A phenylalanine at the end of a strand, just before a proline, was the most distinctive residue of this site. Around it lay neighbouring strands and a helix near the end of the chain. The target was ribosome-binding factor A from Bacteroidota, a protein that helps the small ribosomal subunit mature. Every structure and outcome here was computed, and none was checked by experiment.

The target sequence was: MSTIRQQRVAKEVQKELAEFFRMNAASIVGAVMVSVTTVRISADLKIAKVYISFFPAKDKKALLEKVKEAAKYIRGEIGKKLRHQLRYIPELHFYLDDTLDEAEKIEQLLKE

The starting minibinder, 64 residues long, was: MSREELRRIGEVLVQMAEQAQNPSDLKKLIKIMRALAKYVSGDPDLQRYFERQLQYMEKLLKQQ

The two are predicted to dock like this:
């Protein structure tokens, strides 16, 4: 179970990551849209598990690797704002999220 | 899916719609949002949420 503090940090990290990708996704992954679906913060507040979706979703593993390669850069950029709110900026660990895939399946089924 | 998960999907779709650089990608996202609005038609609050987001996304398409 996450604490109120973990939830607050997760919310702030998610907000800044969403803004970062909204402004800068093209520089990292090209003509692909990136959304931050969920952020889970470790109990010691040192690690953020970041679940992301890509659209259009071609070769998600390669896209994820590009984001992972940029993780320190991304952390540095969001840290510029987060340092006003957090003593420590968590390390970012990125994972694929399949939630958008489920939405696409629902759309295909309703087309018939 | 839970109400919270469905609302999160809606937020993802809007975030991506705001990043879309061409009408083709935005139209695909709108189709998904429209399907979700039908999927949740038995839940008036979720249906209203998705319909509002759909209207916003359609407005973005018009401005492209």
């Amino acid at each position: 179970m996450s604490t109120i503090r973990q939830q607050r940090v997760a919310k702030e990290v998610q907000k800044e990551l969403a803004e970062f990708f909204r402004m800068n996704a093209a520089s990292i992954v090209g003509a692909v849209m990136v959304s931050v679906t969920t952020v889970r913060i470790s109990a010691d507040l040192k690690i953020a598990k970041v679940y992301i979706s890509f659209f259009p979703a071609k070769d998600k593993k390669a896209l994820l690797e590009k984001v992972k390669e940029a993780a320190k850069y991304i952390r540095g950029e969001i840290g510029k704002k987060l340092r006003h709110q957090l003593r420590y900026i968590p390390e970012l660990h990125f994972y694929l999220d399949d939630t958008l895939d489920e939405a696409e399946k629902i759309e295909q089924l309703l087309k018939e | 899916m839970s109400r919270e998960e469905l609302r999160r999907i809606g937020e993802v779709l809007v975030q991506m719609a705001e990043q879309a650089q061409n009408p083709s990608d935005l139209k695909k996202l709108i189709k998904i949002m429209r399907a979700l609005a039908k999927y949740v038609s038995g839940d008036p609050d979720l249906q209203r949420y998705f319909e509002r987001q759909l209207q916003y996304m359609e407005k973005l398409l018009k401005q492209q």

The binder's first helix crossed the strands, setting Met16 against the target's Phe55 and its neighbours. Its second helix ran from Phe55 along the target's helix. Each variant carried replacements in the binder and was compared with the incumbent, the best design so far.

Following p.Val12Ile, p.Leu13Glu, p.Ala20Leu and p.Asp25Asn, the target was predicted to be bound about as well as by the incumbent, which stayed. Binder position 12 shifted from the target's Thr37 to Thr99 and Leu100, and Glu13 still touched Leu100 despite its charge. Leu20 leaned more firmly on the target's Met33, while Asn25 left it for Phe55 and Pro56.

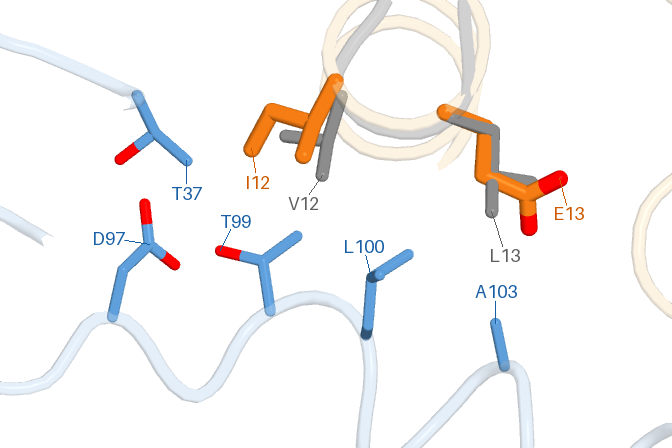
The replacements p.Val12Ile and p.Leu13Glu near target Thr37, Thr99 and Leu100, with the old binder laid onto the new pose, old side chains gray, new ones orange and target residues blue. Each close-up shows one of several predicted models, with close polar atoms joined by dashes; the text counts only contacts that most of the models share.

Predicted affinity after p.Arg8Tyr and p.Leu13Ser was essentially unchanged. The binder's Arg8 had rested on the target's Thr37, whereas the tyrosine hydrogen-bonded to Thr37, Thr38 and Asp97. The small Ser13 only grazed the target's Leu100, so gains and losses may have cancelled.

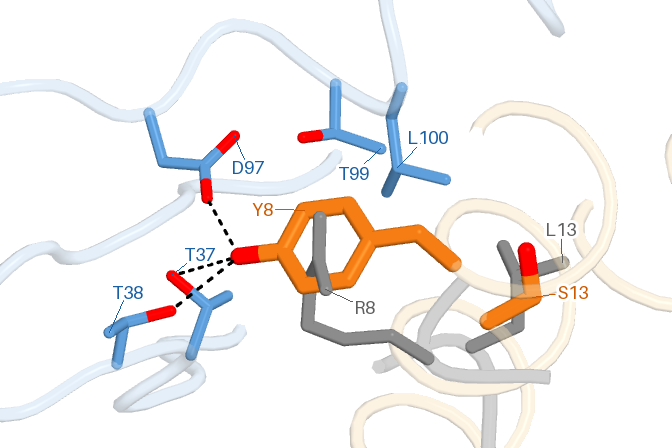
The replacements p.Arg8Tyr and p.Leu13Ser beside target Thr37, Thr38, Asp97 and Leu100.

The combination of p.Met1Leu, p.Val12Ile, p.Ala20Val and p.Tyr39Trp was annotated as probably neutral. The binder's Ile12 kept the target's Thr37 and added Thr99 and Leu100, Leu1 met Glu102, Val20 met Met33, and Trp39 covered Ile106 as tyrosine had. Against that, the binder's Gln19 lost its hydrogen bond to the backbone of target Val34.

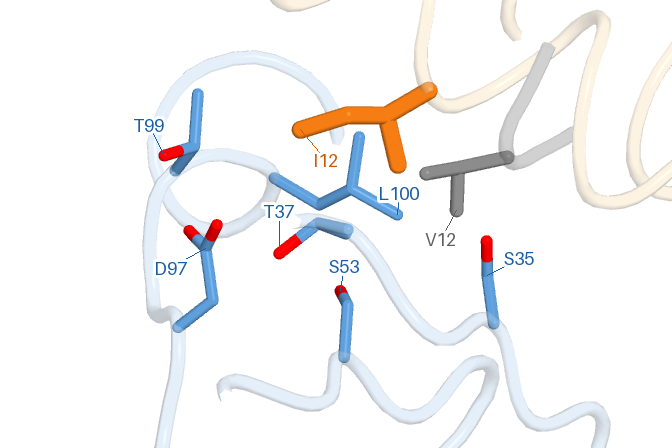
The replacement p.Val12Ile among target Thr37, Thr99 and Leu100.

With p.Met33Gln and p.Phe50Met, modelled binding stayed level with the incumbent's. Neither binder position touched the target consistently, before or after, which probably explained the indifference.

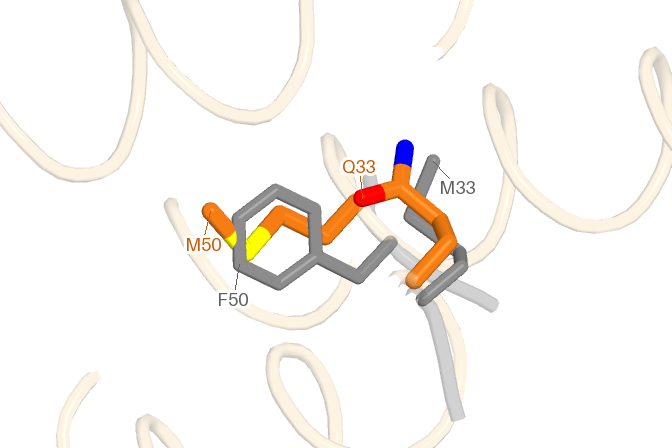
The replacements p.Met33Gln and p.Phe50Met, with no target residue close enough to draw.

Computed affinity fell after p.Leu13Phe, p.Met16Asn, p.Gln19Arg and p.Ala35Ser. The variant had no reliable placement, so only the old contacts offered clues. The binder's Met16 had spanned the target's Met33, Phe54, Phe55 and Leu100, an oily patch that a short, polar asparagine would cover poorly. Yet the other replacements also altered interface residues and could have shared the blame.

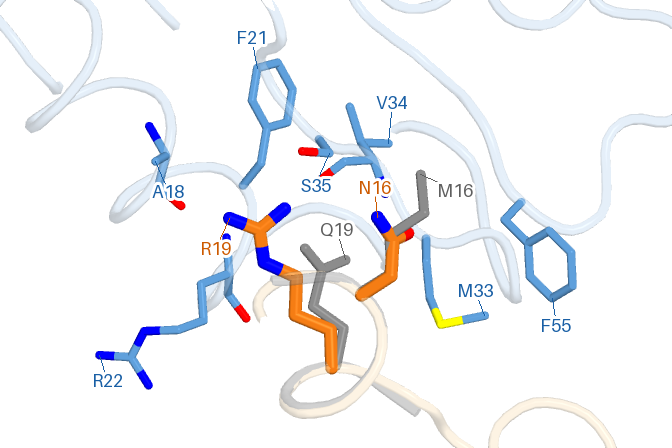
The replacements p.Met16Asn and p.Gln19Arg near target Arg22, Met33 and Phe55, with the variant laid onto the earlier design's pose.

The pair p.Ile9Met and p.Lys38Arg gave what was probably a far better binder, by prediction, and it became the incumbent. The binder's Ile9 had reached only the target's Thr99, but the longer, unbranched methionine extended along the helix to Glu102, Ala103 and Ile106. Arg38 lay against the target's Leu110, which lysine had just brushed. The binder's Arg8 also gained a salt bridge to target Asp97 and a hydrogen bond to Thr38. Fuller coverage of the helix plausibly helped, though neither replacement was tested alone.

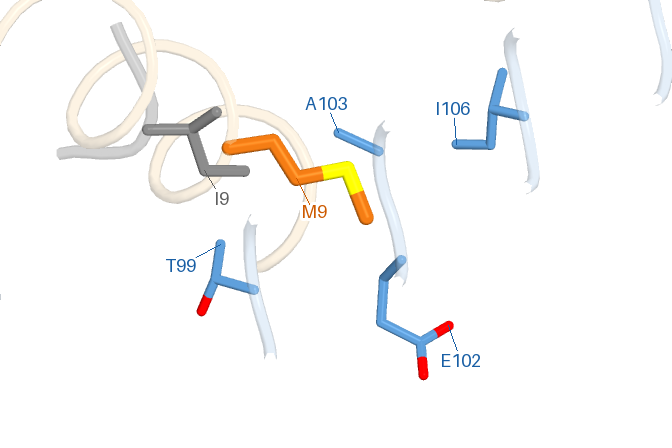
The replacement p.Ile9Met beside target Thr99, Glu102, Ala103 and Ile106.

After p.Ser24Glu and p.Lys28Gln, the target was expected to be bound less well than by the incumbent. Binder position 24 stayed clear of the target, and Gln28 touched its Phe55 as lysine had. Farther away, the binder's Arg8 lost its bonds to target Thr38 and Asp97. The pair also made the binder more negative, perhaps unwelcome near the target's acidic helix.

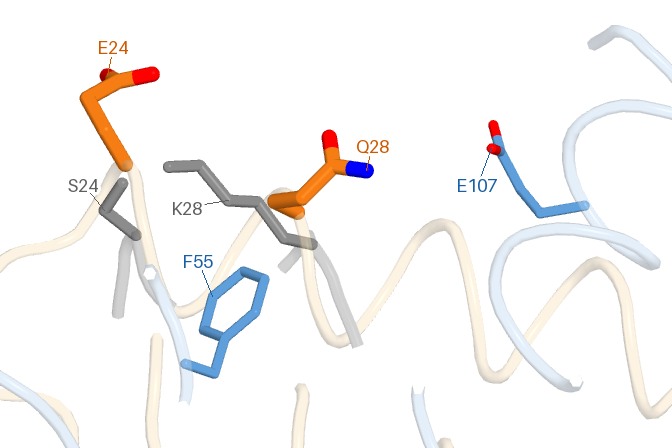
The replacements p.Lys28Gln and p.Ser24Glu, with target Phe55 and Glu107.

Predicted affinity after p.Gln19His and p.Lys28Leu was sharply reduced. The binder's Gln19 had hydrogen-bonded to the target's Val34 backbone and Ser35, whereas histidine touched only Arg22. Leu28 remained on the target's Phe55. Losing hold of the strand was a plausible cause, especially as the binder's Gln15 also lost its bond to the backbone of target Val36.

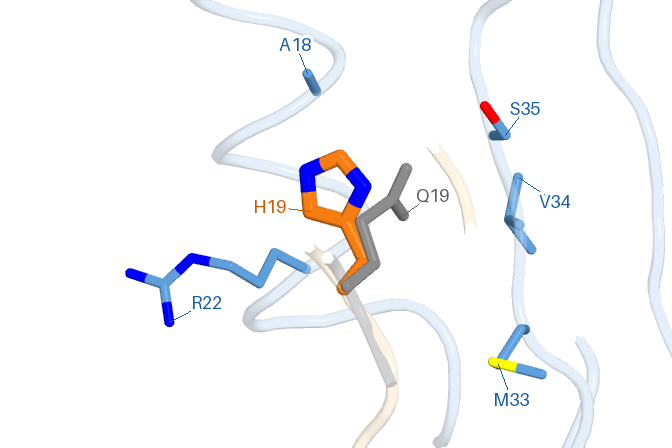
The replacement p.Gln19His near target Arg22, Val34 and Ser35.

The set p.Val12Ala, p.Lys28Arg, p.Leu29Arg and p.Lys31Arg was computed to be a much worse binder, with no dependable pose. Alanine shortened a side chain that had covered the target's Thr37 and Thr99, and Arg29 put a charge where leucine had met the target's Phe55. Either seemed more disruptive than exchanging lysine for arginine.

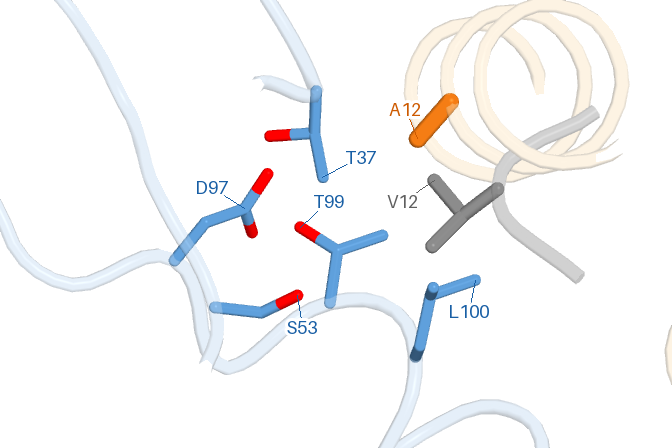
The replacement p.Val12Ala near target Thr37, Thr99 and Leu100.

Following p.Leu13Ile and p.Ala35Arg, the target was predicted to be held far less tightly. The binder's Ala35 had sat against target Glu107, and arginine added a salt bridge there and reached Lys111. However, the binder's Arg38 came off the target's Leu110, and Ile13 scarcely reached Leu100. A bulky residue between the helices may have disturbed their fit, and the new salt bridge did not rescue the variant.

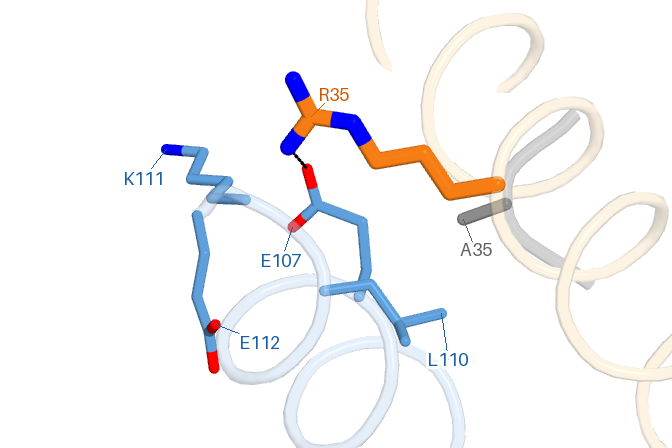
The replacement p.Ala35Arg beside target Glu107, Leu110 and Lys111.

Modelled affinity dropped steeply after p.Arg8His, p.Met16Thr, p.Leu29Trp and p.Ala35His. The binder's Thr16 touched the target's Met33 and Leu100 but gave up Ser35, Ser53, Phe54 and Phe55, and His8 lost the bonds to Thr38 and Asp97. Trp29 added the target's Leu100 and His35 hydrogen-bonded to Glu107, but these gains apparently could not offset the retreat from the strands.

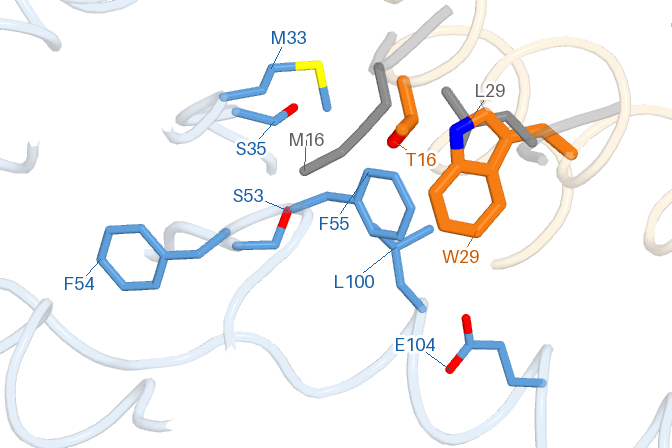
The replacements p.Met16Thr and p.Leu29Trp near target Met33, Phe55 and Leu100.

The verdict on p.Leu13Ile with p.Leu36Phe was a far worse predicted binder, which could not be docked convincingly. The binder's Leu36 had rested on target Ile106, where a rigid ring might have been too large. But Ile13 had appeared in another losing variant, so the phenylalanine could not be singled out.

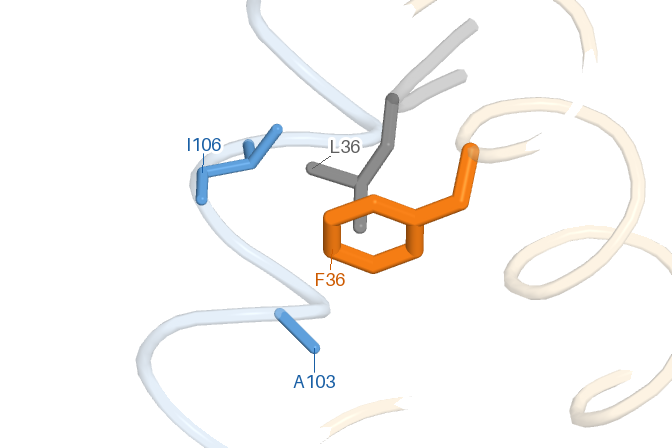
The replacement p.Leu36Phe next to target Ala103 and Ile106.

With p.Met16Gln and p.Leu36His, the target was expected to be bound much more weakly, and the pose again became uncertain. Both brought polar groups to nonpolar contacts, around the target's Phe55 and at Ile106. Glutamine is about as long as methionine, which hinted that length alone was insufficient at binder position 16.

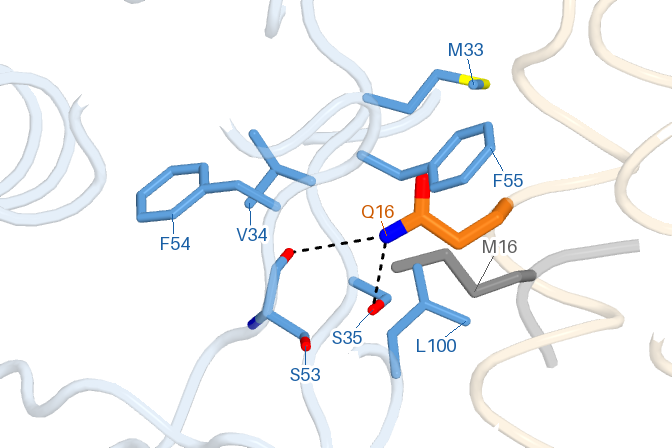
The replacement p.Met16Gln near target Met33, Ser53, Phe54 and Phe55.

Computed affinity after p.Leu13His and p.Gln15Asn was greatly reduced, and no trustworthy pose emerged. The binder's Gln15 had hydrogen-bonded to the backbone of target Val36, which the shorter asparagine might not reach. Histidine could have fitted badly against the target's Leu100, although polarity alone was a weak explanation, since glutamate and serine had been tolerated there.

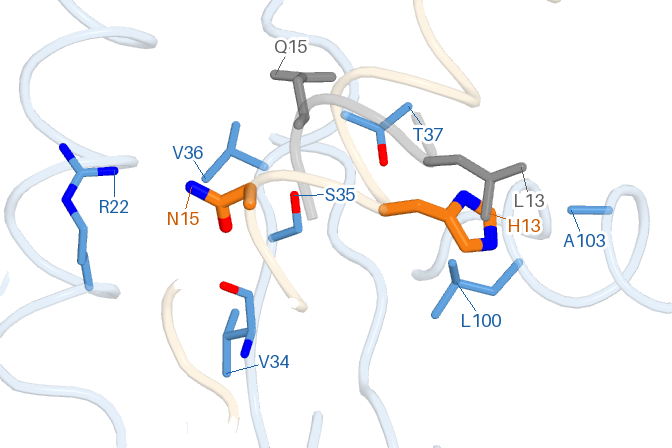
The replacements p.Gln15Asn and p.Leu13His near target Ser35, Val36 and Leu100.

Together, p.Val12Leu, p.Met16Phe, p.Gln19Met and p.Ala37Val made a better binder by prediction, and this variant became the incumbent. The binder's Phe16 kept methionine's contacts and added the target's Val34 and Leu100, while Leu12 extended to Ser53 and Leu100. Met19 traded hydrogen bonds for packing against the target's Met33 and Ser35, and Val37 made no lasting contact. The gain came even though the binder's Arg8 lost its salt bridge, suggesting that a fuller hydrophobic layer mattered more, though no single replacement could claim the credit.

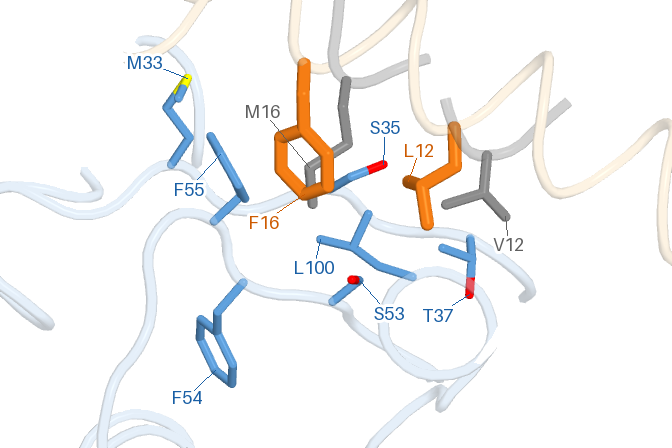
The replacements p.Met16Phe and p.Val12Leu among target Met33, Thr37, Ser53, Phe55 and Leu100.

Following p.Gln21Glu and p.Lys31Arg, the target was modelled as bound about equally well, so the incumbent stayed. Binder position 21 remained out of contact, and Arg31, like the lysine, only skimmed the target's Glu107. A new salt bridge from binder Lys28 to target Glu104 brought no evident benefit.

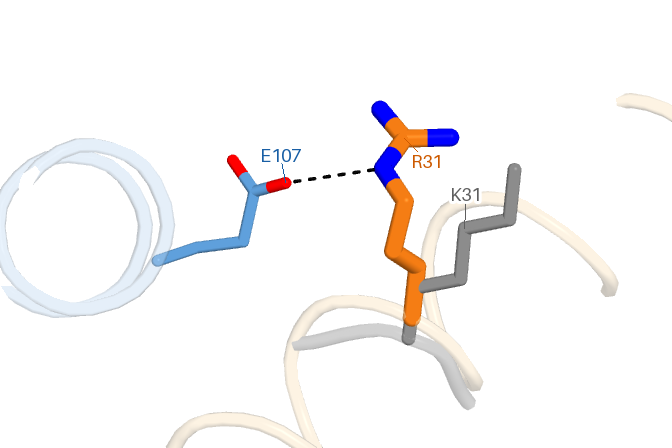
The replacement p.Lys31Arg near target Glu107.

Expected affinity after p.Lys27Arg and p.Arg52Glu was much the same. Both binder positions lay outside the interface before and after, which was presumably why even a charge reversal was tolerated.

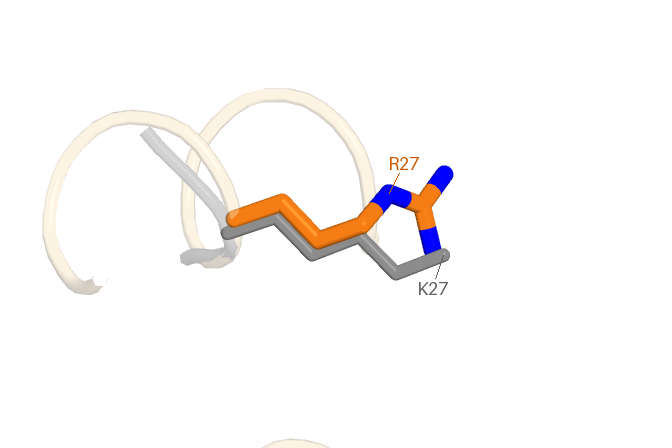
The replacement p.Lys27Arg, with no target residue close enough to draw.

The group p.Leu12Ile, p.Phe16Asn, p.Met19Phe and p.Ala35Ser was annotated as probably a far worse binder. The binder's Asn16 hydrogen-bonded to the target's Ser35 but abandoned Val34, Ser53, Phe54 and Phe55. Ile12 lost the target's Ser53, Phe19 touched only Arg22, and Ser35 of the binder stayed on target Glu107. The binder's Arg8 regained its salt bridge, but uncovering the strands seemed to cost much more.

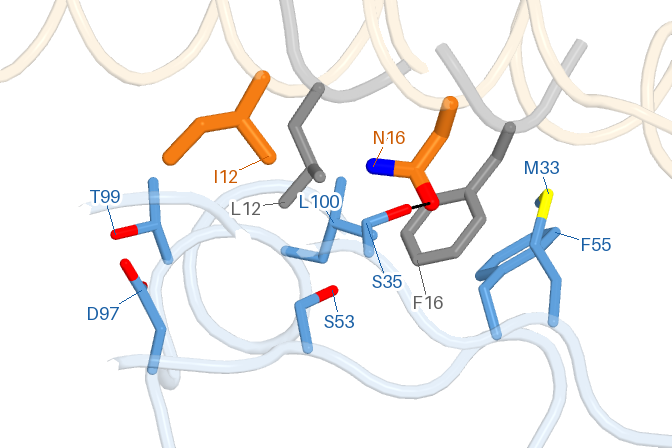
The replacements p.Phe16Asn and p.Leu12Ile near target Ser35, Ser53, Phe55 and Leu100.

The best design overall therefore carried p.Ile9Met, p.Val12Leu, p.Met16Phe, p.Gln19Met, p.Ala37Val and p.Lys38Arg. It was predicted to bind far better than the starting design, with a confidently modelled interface.

Its sequence was: MSREELRRMGELLVQFAEMAQNPSDLKKLIKIMRALVRYVSGDPDLQRYFERQLQYMEKLLKQQ

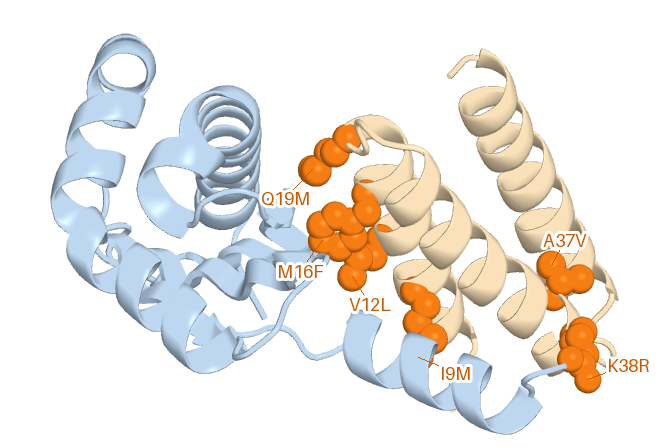
The whole final complex, with the target pale blue, the binder pale orange and the side chains that differ from the start as orange spheres.

What the predictions favored was broad hydrophobic coverage of both the strands and the helix. At the centre, binder position 16 called for a large nonpolar side chain, phenylalanine in the best design, over the target's Met33, Phe55 and Leu100. Leucine at 12 and methionine at 19 flanked it, and glutamine at 15 hydrogen-bonded to the target's Ser35, while the binder's Lys28 and Leu29 lay against target Phe55. Along the target's helix, from Thr99 to Leu110, the favored binder offered a long, flexible methionine at 9, aliphatic residues at 32 and 36, a small alanine at 35, arginine at 38 and an aromatic ring at 39.

Because replacements always came in groups, the warnings were inferences. The clearest was against a polar residue at binder position 16, which accompanied a predicted loss every time. Rings at 19 or 36, bulk at 35 and charge at 29 were also suspect. Positions away from the target were mostly forgiving, but extra salt bridges and hydrogen bonds did not appear to make up for lost packing.